Designing a minibinder against a dinitrogenase iron-molybdenum cofactor biosynthesis domain-containing protein

Target, from Ruminiclostridium (possibly one domain of the protein): MGQRVAVASSDGVNIDLHFARASSFYIYDINEDGFEYIENRKQRAANKHDEDGFAGTLKLIEDCRSIIVGQIGMGALSFVNKKGFRVFEAPYSVSEVLKKFVEKNILKEG

Starting binder, 76 residues: DEEEDRREMKRLLRLINAALFDDGKELSEEVLAEIFEFLKRKMGISGEEVKAIRAKYSSHDALVRYLASAFQKLMQ

This is the structural model for those sequences.
């Protein structure tokens, strides 16, 4: 069974955005066989590091189970985890990280 | 104190994430010991449970995946 993930990236090549200021997410579906690009979702950059700003960002990607960011602070990390999302800090190439998700079965929950 | 625990959690979680995504960044036995001591304090697991976890997730990749999931649960 596949899982939808949101990747915080300015250019679709590198995972370079902080969660709190992320204006752009690249959406992928990932399963044990590979990954498929879906679309790029954009918002105005939130300059609020509070729960209202975090909730707004989560609304943009509410269909995703996992979020991959360049950086995230502990307040946002706690908030996002309590909402049921999985969050990964992975400031690397988008394609390399997605390959690792598949190769290492990182999304397996059991 | 709580602030110290948060800093330690962030440090350990970044090491775990690096081990997931960077081929050159495996968790050393020293780092694994730090991670399990943290989990013992925060989750109340015993030394025998640590031994059982390490036996169940015997490959490095399986163990790192378990640890990433354990830290996520700890934050929920």
């Amino acid at each position: 069974m596949g899982q939808r993930v949101a990747v915080a990236s300015s250019d679709g090549v590198n995972i370079d955005l902080h969660f709190a200021r992320a204006s752009s997410f690249y959406i992928y579906d990932i399963n044990e066989d590979g990954f498929e690009y879906i679309e790029n979702r954009k918002q105005r950059a939130a300059n609020k590091h509070d729960e209202d700003g975090f909730a707004g960002t989560l609304k943009l990607i509410e269909d995703c189970r996992s979020i991959i960011v360049g950086q995230i602070g502990m307040g946002a990390l706690s908030f996002v985890n309590k909402k049921g999302f999985r969050v990964f800090e992975a400031p690397y190439s988008v394609s390399e990280v997605l390959k690792k998700f598949v190769e290492k079965n990182i999304l397996k929950e059991g | 104190d709580e602030e110290e625990d948060r800093r330690e959690m962030k440090r350990l979680l970044r090491l775990i994430n690096a081990a997931l995504f960077d081929d050159g960044k495996e968790l050393s036995e020293e780092v694994l010991a730090e991670i399990f001591e943290f989990l013992k304090r925060k989750m109340g697991i015993s030394g025998e449970e640590v031994k059982a976890i390490r036996a169940k997730y015997s490959s490095h990749d399986a163990l790192v995946r378990y640890l990433a999931s354990a830290f996520q649960k700890l934050m929920q």

The site ran from target M74, L77 and N81, across the strand R86 to E89, to a largely hydrophobic patch bordered by K100 and K104. The binder met it mainly with helices 1 and 4. All structures and binding outcomes here were computational estimates, and none was measured. Each mutant was made from, and compared with, the best design so far, called the reference. Substitutions are always in the binder.

Mutant 1. N17->Q + F21->L + M75->L was predicted to bind far worse. In helix 1, F21 had lain against target F88, A90, Y92, V97, K100, F101 and I106, whereas leucine reached only A90 and F101. Binder Q17 gained hydrogen bonds to the target strand's backbone, and L75 kept methionine's partners. Losing the aromatic ring was the likeliest cause, though it was not tested alone.

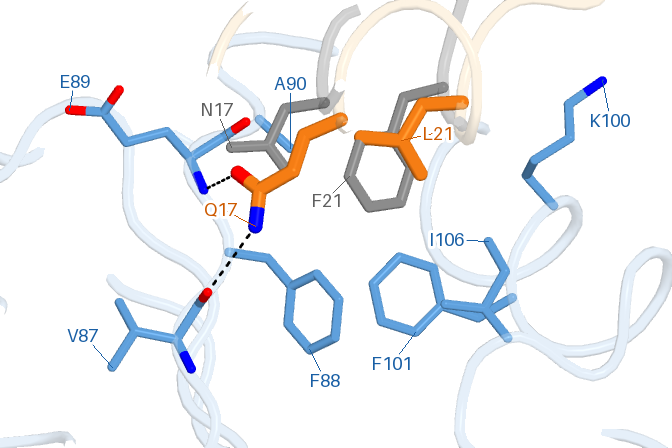
F21->L and N17->Q near target F88, E89, A90 and F101, with old side chains gray, new ones orange and target residues blue. These views use one predicted model apiece and draw its polar contacts as dashes; a bond that most other predictions lack is treated as absent in the text.

Mutant 2. With D23->R, computed binding went down. This loop aspartate had formed a salt bridge with target K100, but arginine only grazed target E96, and binder F21 also lost touch with K100. A positive charge probably suited the neighboring lysine poorly.

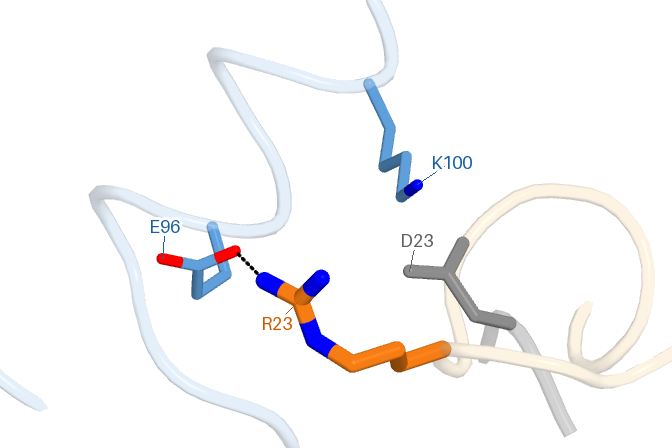
D23->R with target E96 and K100.

Mutant 3. D61->N scored about level with the reference. The helix 4 residue still rested against target K104 but lost its salt bridge. Binder D23 paired with that lysine instead, which may have compensated.

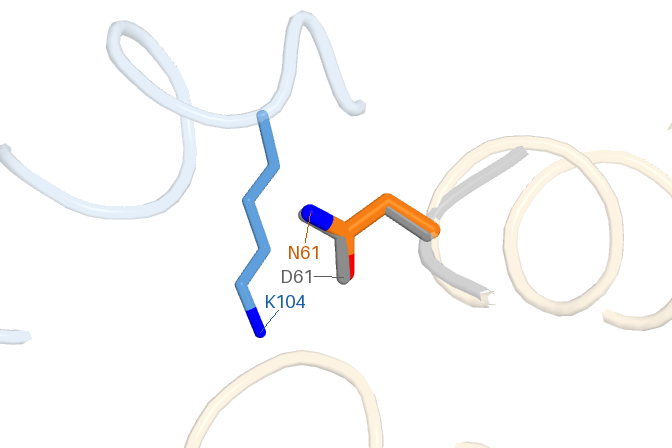
D61->N beside target K104.

Mutant 4. A19->E + R65->E + Q72->S underperformed badly in silico. No reliable pose emerged, so the new contacts were unknown. In the reference, binder A19 and R65 had hydrogen-bonded to target K104, and binder Q72 to target R86. The loss could not be assigned to any one substitution.

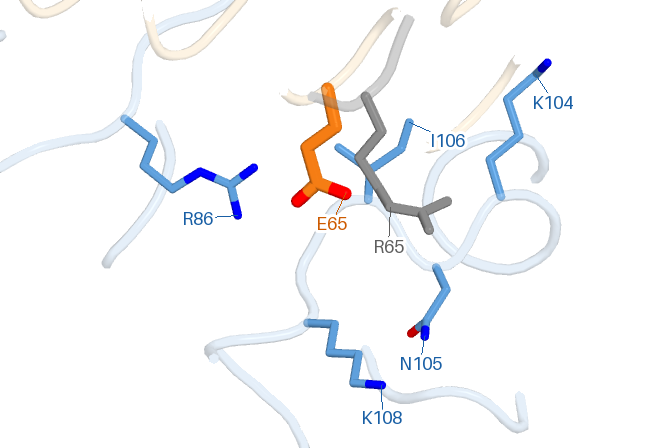
R65->E with target K104, N105, I106 and K108.

Mutant 5. L20->V + D23->S + M75->I was far inferior by the score, and its placement on the target was uncertain. Binder L20 had nestled against target F88 and I106, and M75 against target L77 and N81. Beta-branched replacements reach less far and suit helices less well, while serine cannot form a salt bridge with target K100. Any of these could have contributed.

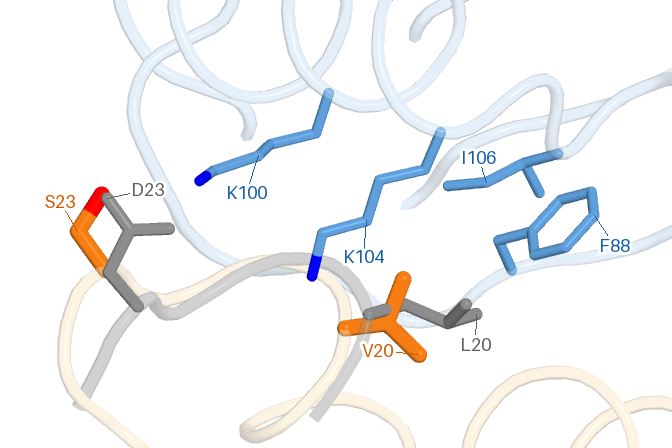
L20->V and D23->S near target F88, K100, K104 and I106.

Mutant 6. Computed binding fell steeply with A19->F + F21->H + M75->Q. The model could not settle on a binding arrangement. Histidine is smaller and more polar than phenylalanine, so it plausibly suited the hydrophobic patch around target F101 poorly, but the other substitutions confounded that reading.

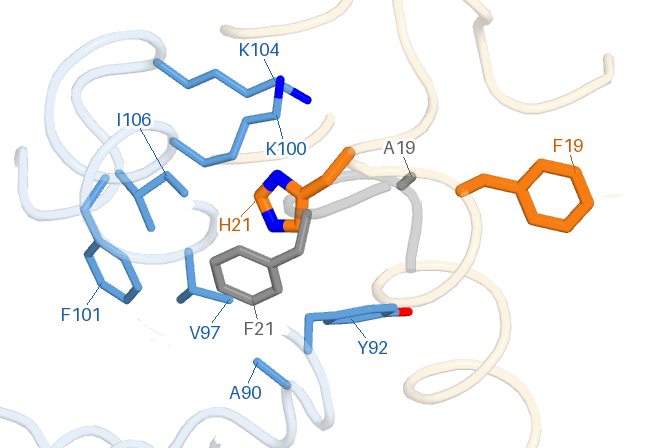
F21->H and A19->F, laid onto the reference's pose, near target Y92, V97, F101 and K104.

Mutant 7. M75->Q alone was predicted to bind worse. Near the end of helix 4, glutamine kept contact with target L77 and N81 and added a hydrogen bond to N81. Binder Q72 switched its hydrogen bond from target R86 to N81. The new polar contacts apparently did not repay the loss of a hydrophobic side chain beside L77.

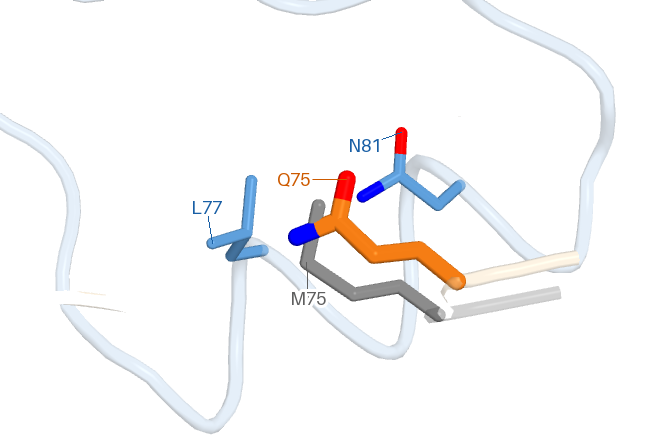
M75->Q with target L77 and N81.

Mutant 8. R65->N left computed binding essentially unchanged. Like arginine, asparagine in this helix 4 position hydrogen-bonded to the backbone of target K104 and touched I106. Removing the positive charge near target K108 brought no evident benefit.

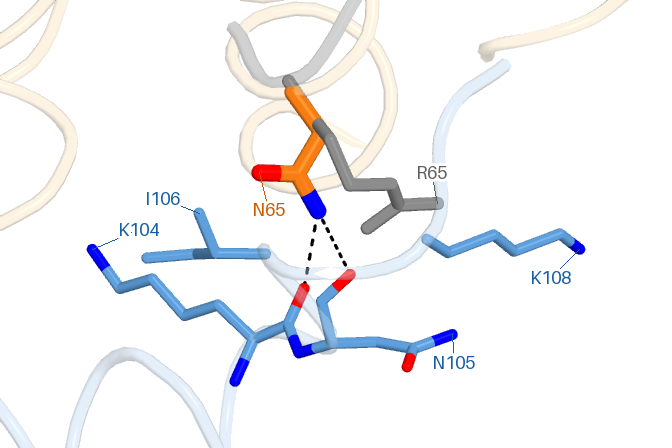
R65->N near target K104, I106 and K108.

Mutant 9. L13->F outperformed the reference in silico. Leucine in helix 1 had scarcely reached target L77, whereas phenylalanine packed against both L77 and E89. Binder N17 also gained a hydrogen bond to the backbone of target E89. The larger ring probably filled spare room beside the strand. This mutant became the reference.

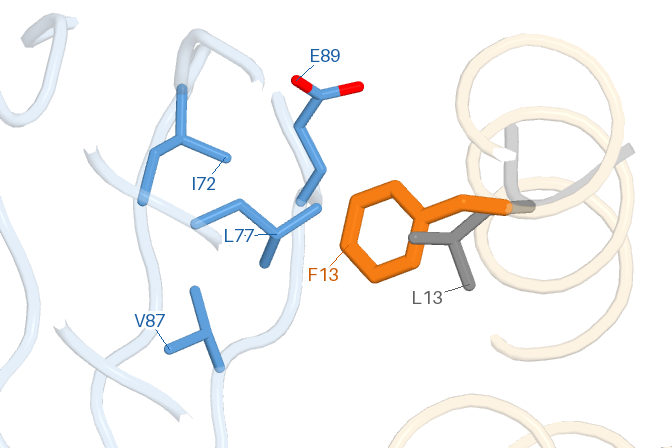
L13->F among target I72, L77, V87 and E89.

Mutant 10. L20->W was inferior by the score. Tryptophan kept leucine's contacts with target F88 and I106 and its backbone hydrogen bond to K104, and added packing on that lysine. However, binder F13 lost target E89, R65 lost target I106, and D23 lost a salt bridge to target K104. The bulky ring may have unsettled an already occupied area.

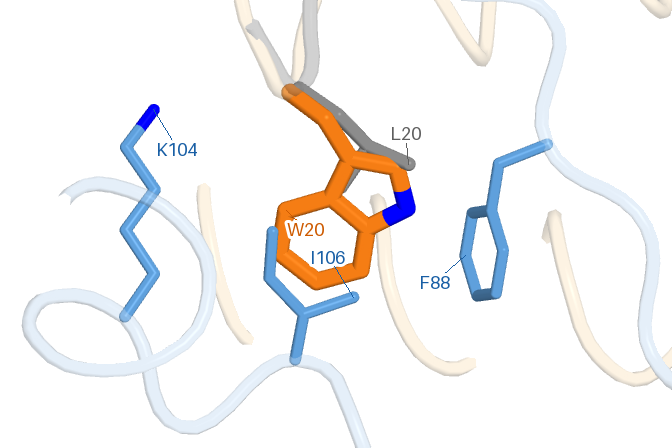
L20->W with target F88, K104 and I106.

Mutant 11. With K10->L + A19->G + Q72->N, computed binding went up. In helix 1, L10 offered target M74 an uncharged, hydrophobic partner, while G19 gave up the backbone hydrogen bond to target K104. In helix 4, N72 still touched target R86 but lost glutamine's hydrogen bonds. Binder F13 now also reached target I72 and V87, and binder R14 hydrogen-bonded to the backbone of I72. Closer seating of helix 1 may explain the gain, though no substitution was isolated. All three were carried forward with F13 as the new reference.

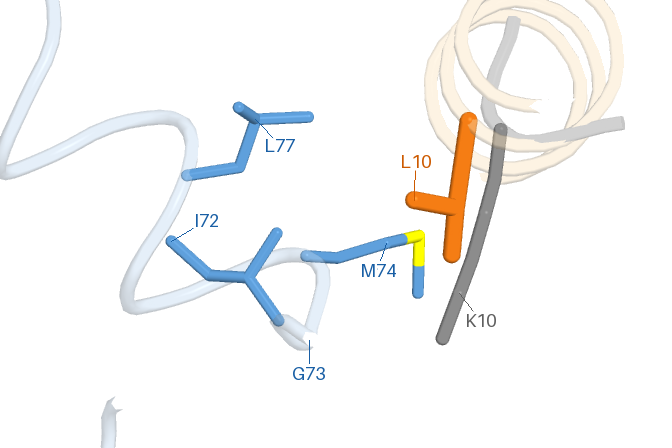
K10->L near target I72, M74 and L77.

Mutant 12. S69->N made no appreciable difference to the score. Serine in helix 4 had only brushed target R86, E109 and G110. Asparagine settled against E109, a peripheral contact that seemed to add little, and was not kept.

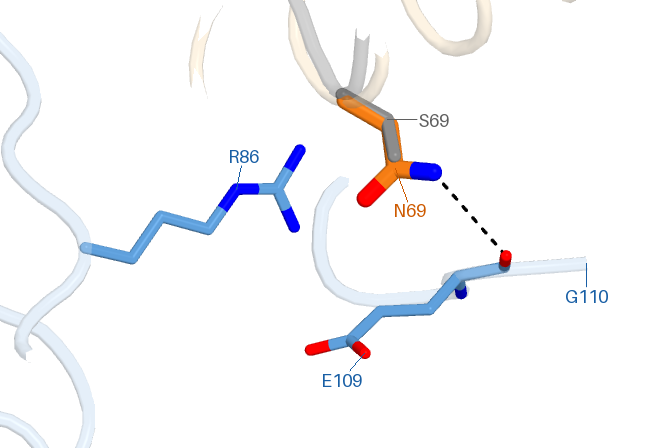
S69->N with target R86, E109 and G110.

Mutant 13. L39->M + F71->A + M75->A underperformed in silico. Binder positions 39 (helix 2) and 71 (helix 4) had no lasting target contact before or after. A75 still touched target L77 and N81 and gained a backbone hydrogen bond to S78, but binder F13 lost target I72 and E89. Removing large hydrophobic side chains may have loosened the interface or the binder's own fold.

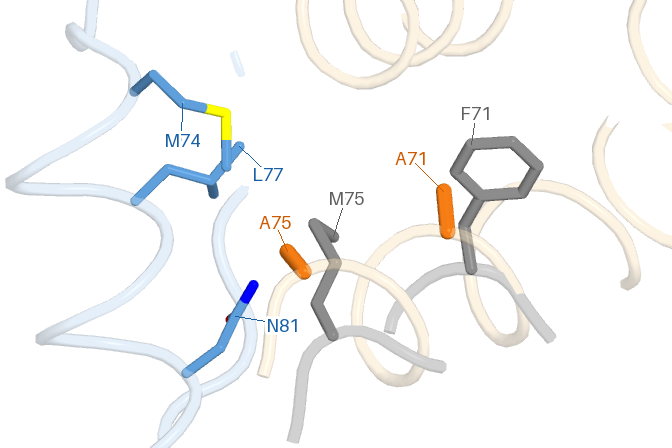
M75->A and F71->A near target M74, L77 and N81.

Mutant 14. S58->P was predicted to bind about as well as the reference. Neither residue made steady contact with the target, and the loop apparently tolerated proline's rigidity. The reference was retained.

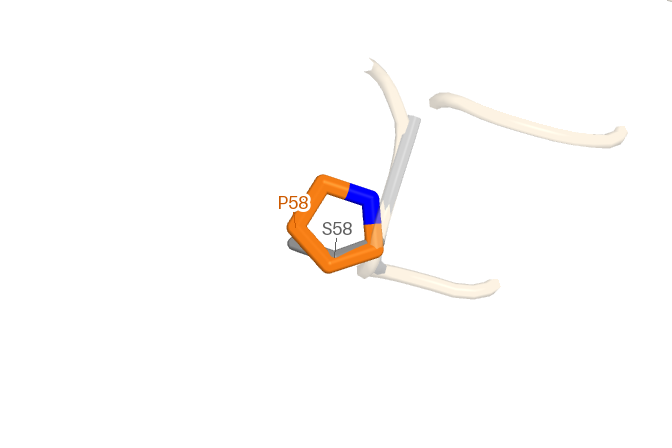
S58->P, with no target residue close enough to be drawn.

Mutant 15. R7->K + R14->F + Y57->S sent computed binding sharply down. In helix 1, R14 had formed a salt bridge with target E89 and a hydrogen bond to the backbone of target I72. Phenylalanine could supply neither. Binder position 7 also lost target M74, and loop position 57 lost its packing and hydrogen bond with target G110. The arginine's loss was a plausible contributor, but its share was unknown.

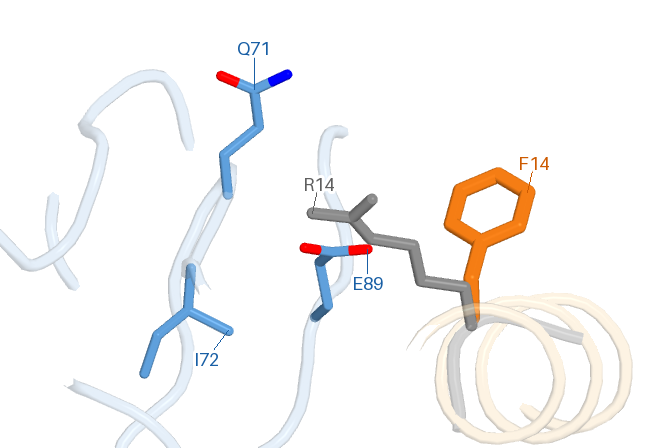
R14->F with target Q71, I72 and E89.

Mutant 16. A68->L was predicted to bind worse. Alanine in helix 4 had lightly touched target R86. Leucine reached target F88, but binder F13 lost target I72 and V87, and binder R7 lost target M74. The added bulk may have levered helix 1 away from these partners.

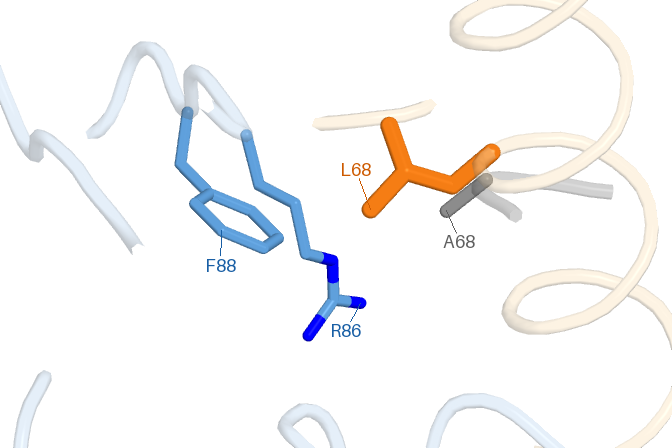
A68->L with target R86 and F88.

The best design overall was mutant 11, carrying K10->L + L13->F + A19->G + Q72->N. It was predicted to bind far better than the starting binder, with a confidently modelled interface.

Final binder: DEEEDRREMLRLFRLINAGLFDDGKELSEEVLAEIFEFLKRKMGISGEEVKAIRAKYSSHDALVRYLASAFNKLMQ

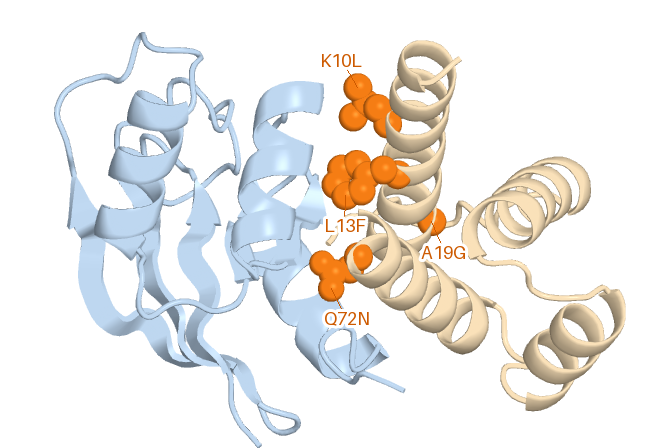
The whole final complex, with the target pale blue, the binder pale orange and side chains that differ from the start as orange spheres.

The predictions favored a binder whose helix 1 laid hydrophobic side chains on both sides of the target strand. Phenylalanine at binder position 13 suited target I72, L77 and V87, and leucine at 20 suited target F88 and I106. Methionine at 75 was preferred to glutamine beside target L77. Support for F21 in the patch around target F101, L10 on target M74, and R14 opposite target E89 came only from contacts and combined substitutions.

Among the binder's polar positions, aspartate was favored over arginine at 23, facing target K100, while 61, 65 and 69 each tolerated asparagine. The predictions argued against extra bulk at 20 or 68, a positive charge at 23, and trading hydrophobic packing for a hydrogen bond at 75.